# Designing a minibinder for a Vibrio DUF2799 domain-containing protein

Target, a DUF2799 domain-containing protein from Vibrio: MKYYLLLAGLLAGCSSQAPMSDDSNAWQNYGFEQGKTGQIELTIAELKEQSEHAITDTLYTSYRDGYVAGVQQYCSQDPYELGIRHRPYRGVCDDMNPNFGDRYRQGDAWDDGIMMD

Starting binder: DHLIDVRFTVKFKGKEYIAVIRGNVNYLGSPNLLIGVYVRPKGEKKFHKLLIKVPAKTVEERKKIYDEFVKNREKLAKEFIKKLQ

Modelled complex:
Amino acid sequence: MKYYLLLAGLLAGCSSQAPMSDDSNAWQNYGFEQGKTGQIELTIAELKEQSEHAITDTLYTSYRDGYVAGVQQYCSQDPYELGIRHRPYRGVCDDMNPNFGDRYRQGDAWDDGIMMD
Amino acid sequence: DHLIDVRFTVKFKGKEYIAVIRGNVNYLGSPNLLIGVYVRPKGEKKFHKLLIKVPAKTVEERKKIYDEFVKNREKLAKEFIKKLQ
């Protein structure tokens, strides 16, 4: 009936759904939102499995270009603070910053010895 | 090692609290000084935490800031306890 028409209330998931169009900008935005939230990049095979829309190499390239930009933004944050706040980290920054994961784990352990339940 | 703690007690409205000021003064893996303010009533086990972030890139800068938080620790802890009420 309608998958994009969210007039109010439930905007959750709109940016997490694969586009149902040939619009390269839509695929780039989808990739960007996944990268910006630290999601793992999907392969073309994974996208084909998840999407009802046909995935061309051109659309996948748009997705990947968006993802790269989004994940660069995500990886510019302080991993130590991310760990202190116990936000999920899926390892997507480790290749570009080898210290990111270790600093995340150091922050995640920050409350040790204090927060005894 | 990289975390510095000051533990103290504070009274608020006739009740005694255990408090900690924790900071990453010597940890340069973050561009920020991060200050954890922890409080619990004496006799209870769970701490409540307030996290304060201050941009500070050097150990010297962080120590000055951390020492100011420690100097004012009773006021800081009491204000946090008041917000928990």

Every structure and outcome here comes from computer prediction, with nothing measured in the laboratory.

## The binder's sheet and neighboring loops

Problem: What happens with phenylalanine in place of the binder's Asn24, Lys45 and Leu51?

Solution: Predicted affinity is lower, and the variant cannot be placed reliably on the target. In the parent, the best design so far, Asn24 rests against the target's Tyr80 and Leu51 against its Ile84, Arg85 and Trp110, while Lys45 has no lasting contact. Rings may crowd the first two sites.

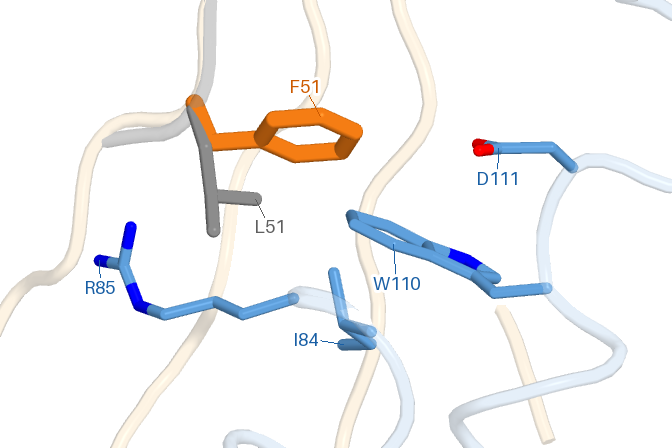
Phenylalanine (orange) in place of Leu51 (gray), overlaid on the parent's pose near target Ile84, Arg85 and Trp110 (blue). Only one of the repeated predictions is pictured each time, with dashes for its possible hydrogen bonds; the discussion ignores those that don't recur across predictions.

Problem: How does the binder fare with glutamate in place of Gly29, lysine in place of Asn32 and isoleucine in place of Tyr38?

Solution: Predicted affinity is lower, with no dependable pose. The parent's Gly29 backbone hydrogen-bonds to target Arg103, Asn32 grazes target Asp78 and Glu81, and Tyr38 hydrogen-bonds to target Asp111. Isoleucine's side chain cannot form that bond, one possible cause.

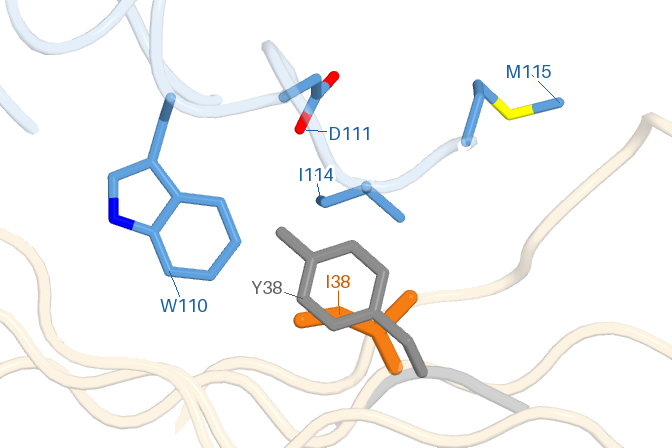
Isoleucine in place of Tyr38, near target Trp110, Asp111 and Ile114.

Problem: What about phenylalanine in place of binder Leu3 and Glu44, with glutamate in place of Gly29?

Solution: Predicted affinity is higher, and this variant becomes the parent. Glu29 forms a salt bridge with target Arg103, where glycine offered only backbone. Phe3 lies against target Trp110 as leucine did, and position 44 stays out of the interface. The charge pair plausibly helps, though this step does not isolate it.

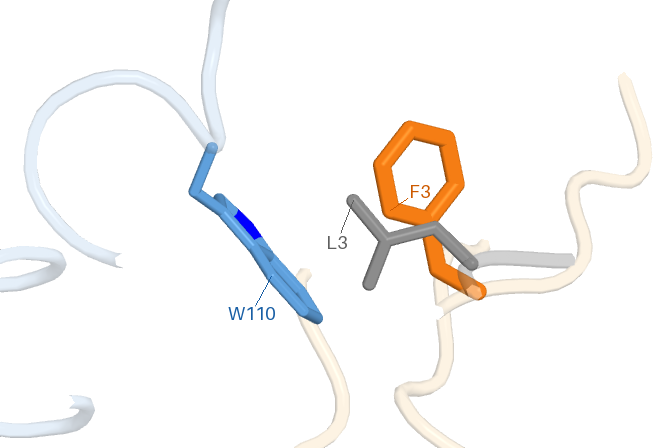
Phenylalanine in place of Leu3 beside target Trp110, with the old binder overlaid on the new pose.

Problem: What follows from glutamate in place of binder Tyr27 and isoleucine in place of Leu34?

Solution: Predicted affinity is far lower, and the binding arrangement is uncertain. The parent's Tyr27 leans on target Tyr80 and hydrogen-bonds to target Gln106; its Leu34 touches target Tyr80 and Glu81. Losing the ring or branching closer to the backbone could each disturb this packing.

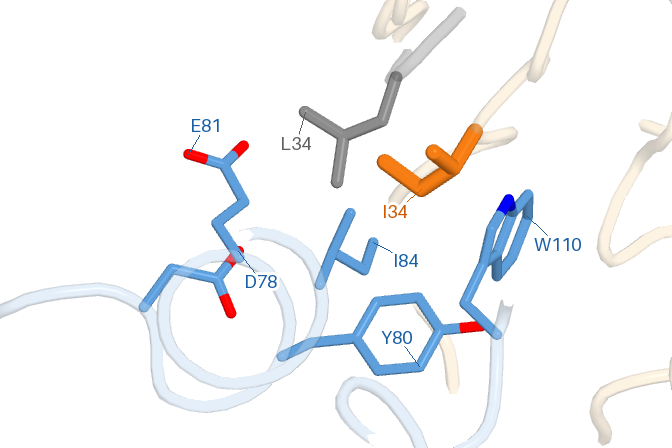
Isoleucine in place of Leu34, near target Tyr80, Glu81 and Ile84.

Problem: Does anything change with valine in place of binder Leu50 and phenylalanine in place of Leu76?

Solution: Predicted affinity is about the same, so the parent stays. Neither position holds a contact with the target before or after, which probably explains the tolerance.

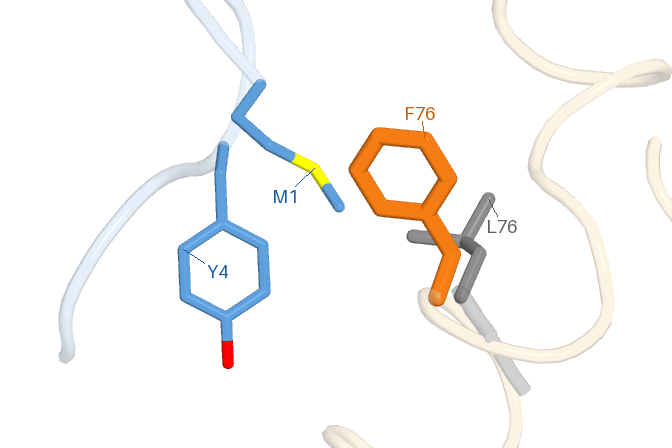
Phenylalanine in place of Leu76, with target Met1 and Tyr4.

Problem: What if the binder has arginine in place of Leu34, with phenylalanine in place of Leu76?

Solution: Predicted affinity is lower. Arg34 forms a salt bridge with target Glu81 and reaches target Ile84 and Trp110, but no longer packs against target Tyr80. Elsewhere, binder Arg7 loses its salt bridge to target Asp117. Since Phe76 appeared harmless in the previous step, arginine is the likelier cause, perhaps because its charge suits this largely hydrophobic patch poorly.

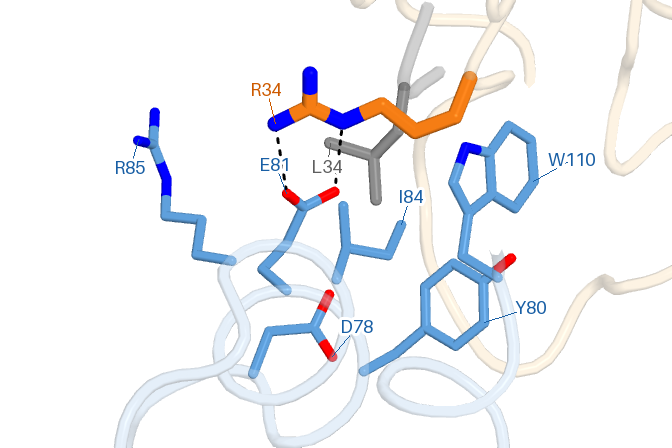
Arginine in place of Leu34, near target Tyr80, Glu81, Ile84 and Trp110.

## The surface facing the target's Tyr80 and Trp110

Problem: What is the effect of lysine in place of binder Arg22 and asparagine in place of Lys49?

Solution: Predicted affinity is much lower, and no trustworthy complex emerges. The parent's Arg22 hydrogen-bonds to the backbone of target Trp110 and lies against that residue and Ile114. Lys49 pairs with target Asp111 and bonds to the target's Ile84 backbone. Lysine keeps arginine's charge but lacks its flat, hydrogen-bonding guanidinium group, and asparagine may be too short for position 49.

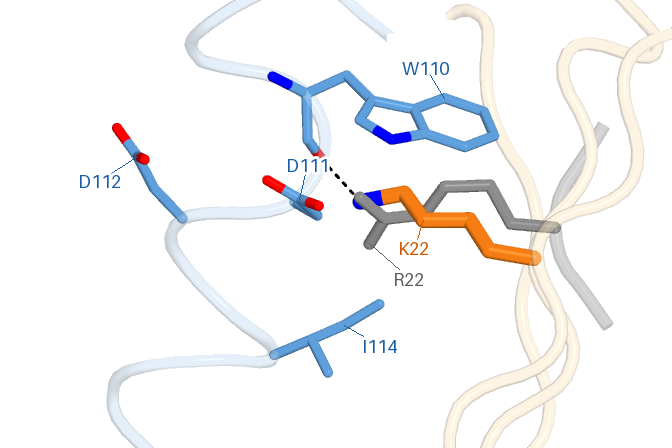
Lysine in place of Arg22, near target Trp110, Asp112 and Ile114.

Problem: How about methionine in place of binder Asp5 and Leu51, with isoleucine in place of Phe69?

Solution: Predicted affinity is lower. Met51 keeps leucine's contact with target Ile84 but loses target Arg85, and binder Ser30 stops packing against target Tyr80. Position 5 still only brushes target Ile114, and position 69 remains outside the interface. Leucine may fit better, although the smaller residue at 69 could also affect the binder's fold.

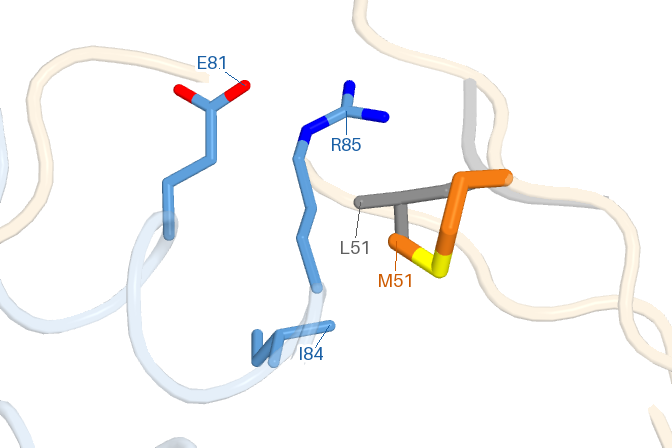
Methionine in place of Leu51, near target Glu81, Ile84 and Arg85.

Problem: What comes of asparagine in place of binder Arg22 and alanine in place of Lys53?

Solution: Predicted affinity is far lower, with the binder's position unresolved. Asparagine probably cannot match arginine's reach to the target's Trp110 backbone, and alanine cannot keep Lys53's salt bridge to target Glu81. Either loss could contribute.

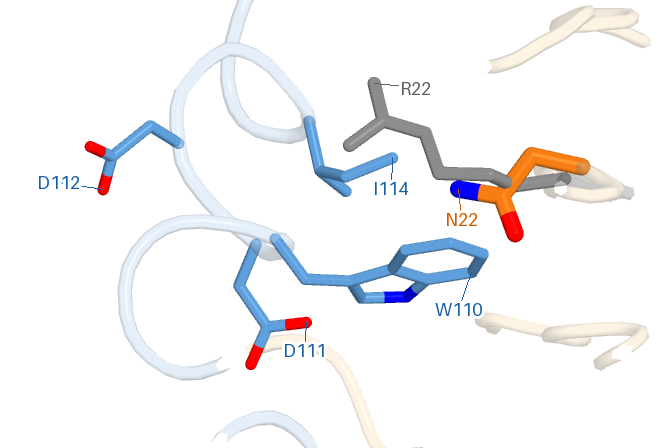
Asparagine in place of Arg22, overlaid on the parent's pose near target Trp110 and Ile114.

Problem: What happens with glutamate in place of binder His2, lysine in place of Arg7 and asparagine in place of Tyr27?

Solution: Predicted affinity is lower. Glu2 gains a hydrogen bond to target Tyr80, which histidine only skimmed. However, Lys7 loses arginine's salt bridge to target Asp117, while Asn27 scarcely reaches target Tyr80 and lacks tyrosine's bond to target Gln106. The losses seem to outweigh the gain.

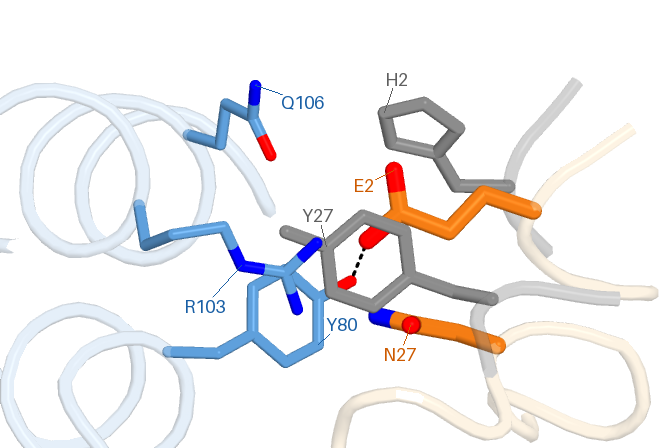
Asparagine in place of Tyr27 and glutamate in place of His2, near target Tyr80 and Gln106.

Problem: How does the binder respond to asparagine in place of Arg22 and aspartate in place of Asn24?

Solution: Predicted affinity is much lower, and the pose is in doubt. Besides removing arginine, the mutations put a negative charge where Asn24 nestles against target Tyr80 and Trp110. Burying that charge could be costly.

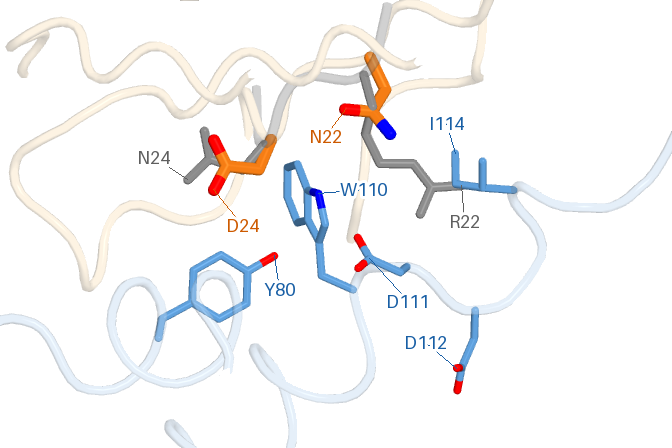
Asparagine in place of Arg22 and aspartate in place of Asn24, overlaid on the parent's pose near target Tyr80 and Trp110.

Problem: What about methionine in place of binder Arg22 and Leu76, with isoleucine in place of Asn24?

Solution: Predicted affinity is far lower, without a reliable placement. Methionine might mimic arginine's packing against target Trp110 and Ile114, but cannot donate its hydrogen bond. Isoleucine also changes the shape facing target Tyr80, whereas position 76 has no contact in the parent to lose.

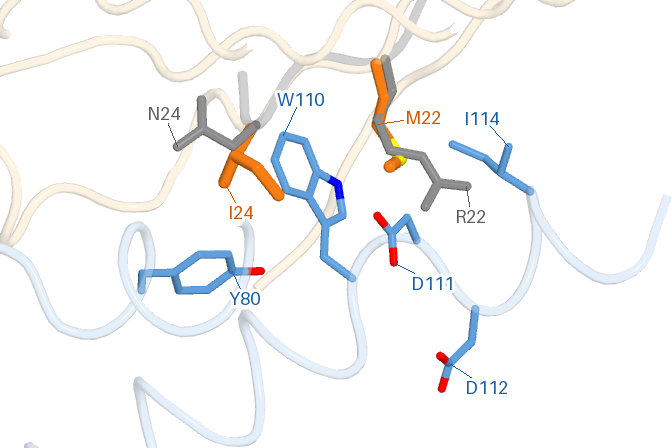
Methionine in place of Arg22 and isoleucine in place of Asn24, near target Tyr80, Trp110 and Ile114.

Problem: What results from tyrosine in place of binder Arg22 and aspartate in place of Leu50?

Solution: Predicted affinity is much lower, and no convincing pose forms. A rigid ring may be unable to follow arginine's path to the target's Trp110 backbone. Leu50 has no stable target contact, but aspartate is a poor strand former and could unsettle the sheet.

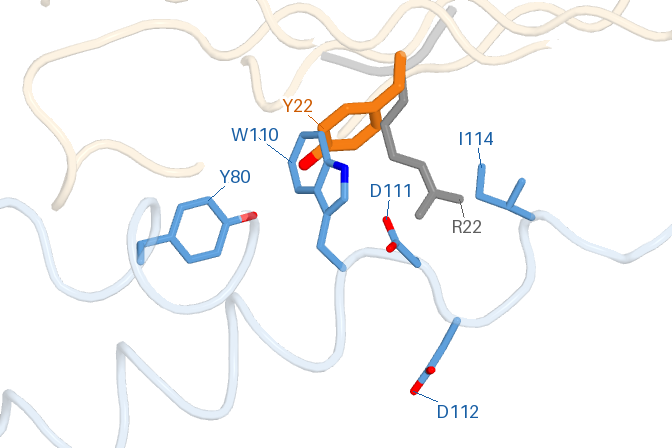
Tyrosine in place of Arg22, overlaid on the parent's pose near target Trp110 and Ile114.

## Strands and loops opposite the target's helices

Problem: What happens with phenylalanine in place of both Leu34 and Lys49 in the binder?

Solution: Predicted affinity is higher, and both mutations are carried forward. Phe34 keeps leucine's contacts with target Tyr80 and Glu81 and adds target Ile84 and Trp110. Phe49 gives up lysine's salt bridge to target Asp111 and its backbone hydrogen bond, and packs on the same Ile84 and Trp110. Together the rings appear to cover this hydrophobic patch well. Arginine at 34 reached it too, so side-chain chemistry probably matters as much as reach.

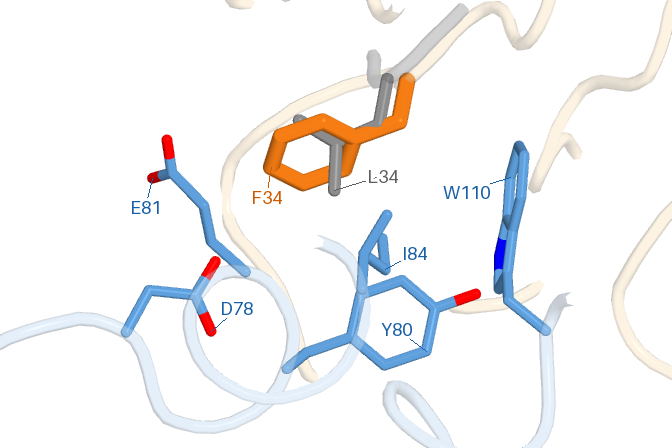
Phenylalanine in place of Leu34, near target Tyr80, Glu81, Ile84 and Trp110.

Problem: What is the effect of proline in place of binder Val25 and histidine in place of Tyr38?

Solution: Predicted affinity is higher, making this the new parent. His38 hydrogen-bonds to target Trp110, where tyrosine bonded to target Asp111, and still touches target Ile114. Pro25, like valine, makes no sustained contact, but may stiffen its loop: neighboring Asn24 now hydrogen-bonds to target Tyr80, while binder His2 loses its hold there. Either mutation could account for the gain.

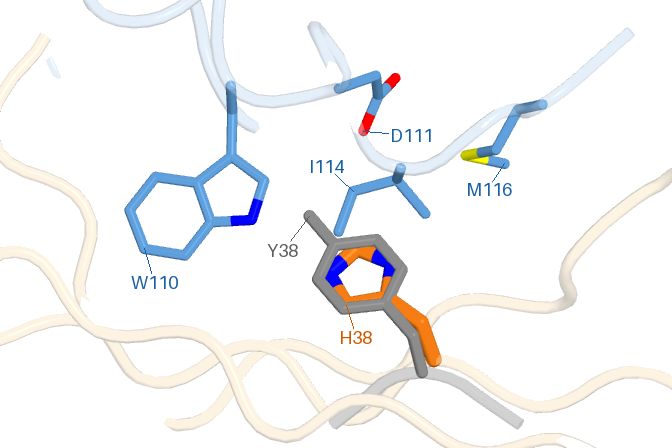
Histidine in place of Tyr38, near target Trp110, Asp111 and Ile114.

Problem: How does the binder fare with tryptophan in place of Arg22 and Tyr27, and aspartate in place of Glu29?

Solution: Predicted affinity is far lower, and the complex cannot be modelled with confidence. The parent's Arg22 now bonds to the backbones of target Trp110 and Asp112, an arrangement tryptophan is unlikely to reproduce. Trp27 may crowd target Tyr80 and Gln106, and the shorter Asp29 may fall short of target Arg103.

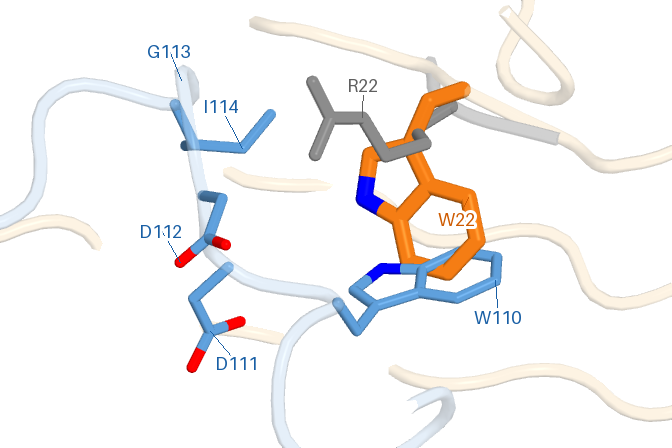
Tryptophan in place of Arg22, overlaid on the parent's pose near target Trp110, Asp112 and Ile114.

## The interface as a whole

The best design carries Phe3, Pro25, Glu29, Phe34, His38, Phe44 and Phe49. Its predicted affinity is far higher than the starting binder's, and its interface is modelled with confidence.

Final binder: DHFIDVRFTVKFKGKEYIAVIRGNPNYLESPNLFIGVHVRPKGFKKFHFLLIKVPAKTVEERKKIYDEFVKNREKLAKEFIKKLQ

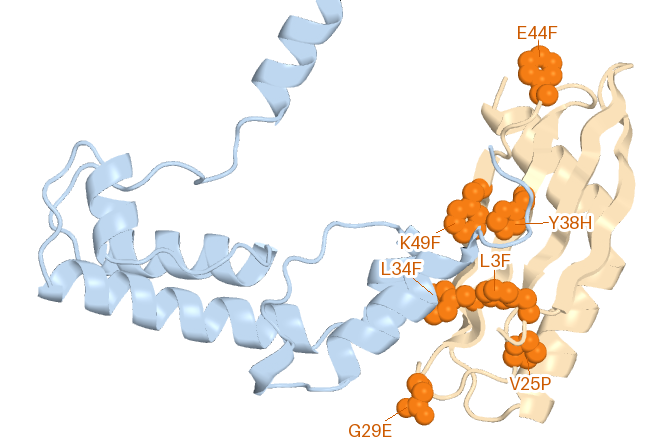
The final complex, with the target pale blue, the binder pale orange and side chains that differ from the start as orange spheres.

The predictions favor hydrophobic cover for the target's Tyr80, Ile84 and Trp110, provided by phenylalanines at binder positions 3, 34 and 49 and leucine at 51. Binder Val20 and Phe47 extend that cover to target Ile114.

Around this core, they favor well-placed polar groups on the binder: Arg22 for the backbone of target Trp110 and Asp112, Asn24 for Tyr80, Tyr27 for Gln106, and a hydrogen-bonding ring such as His38 beside Trp110. Binder Glu29 and Lys53 complement the charges of target Arg103 and Glu81.

Above all, they argue against replacing binder Arg22: every variant lacking it has far lower predicted affinity, although each carries other mutations too. With the same caveat, they disfavor replacing Asn24, Tyr27 or Leu51, and putting arginine at 34, where even a new salt bridge accompanies lower predicted affinity.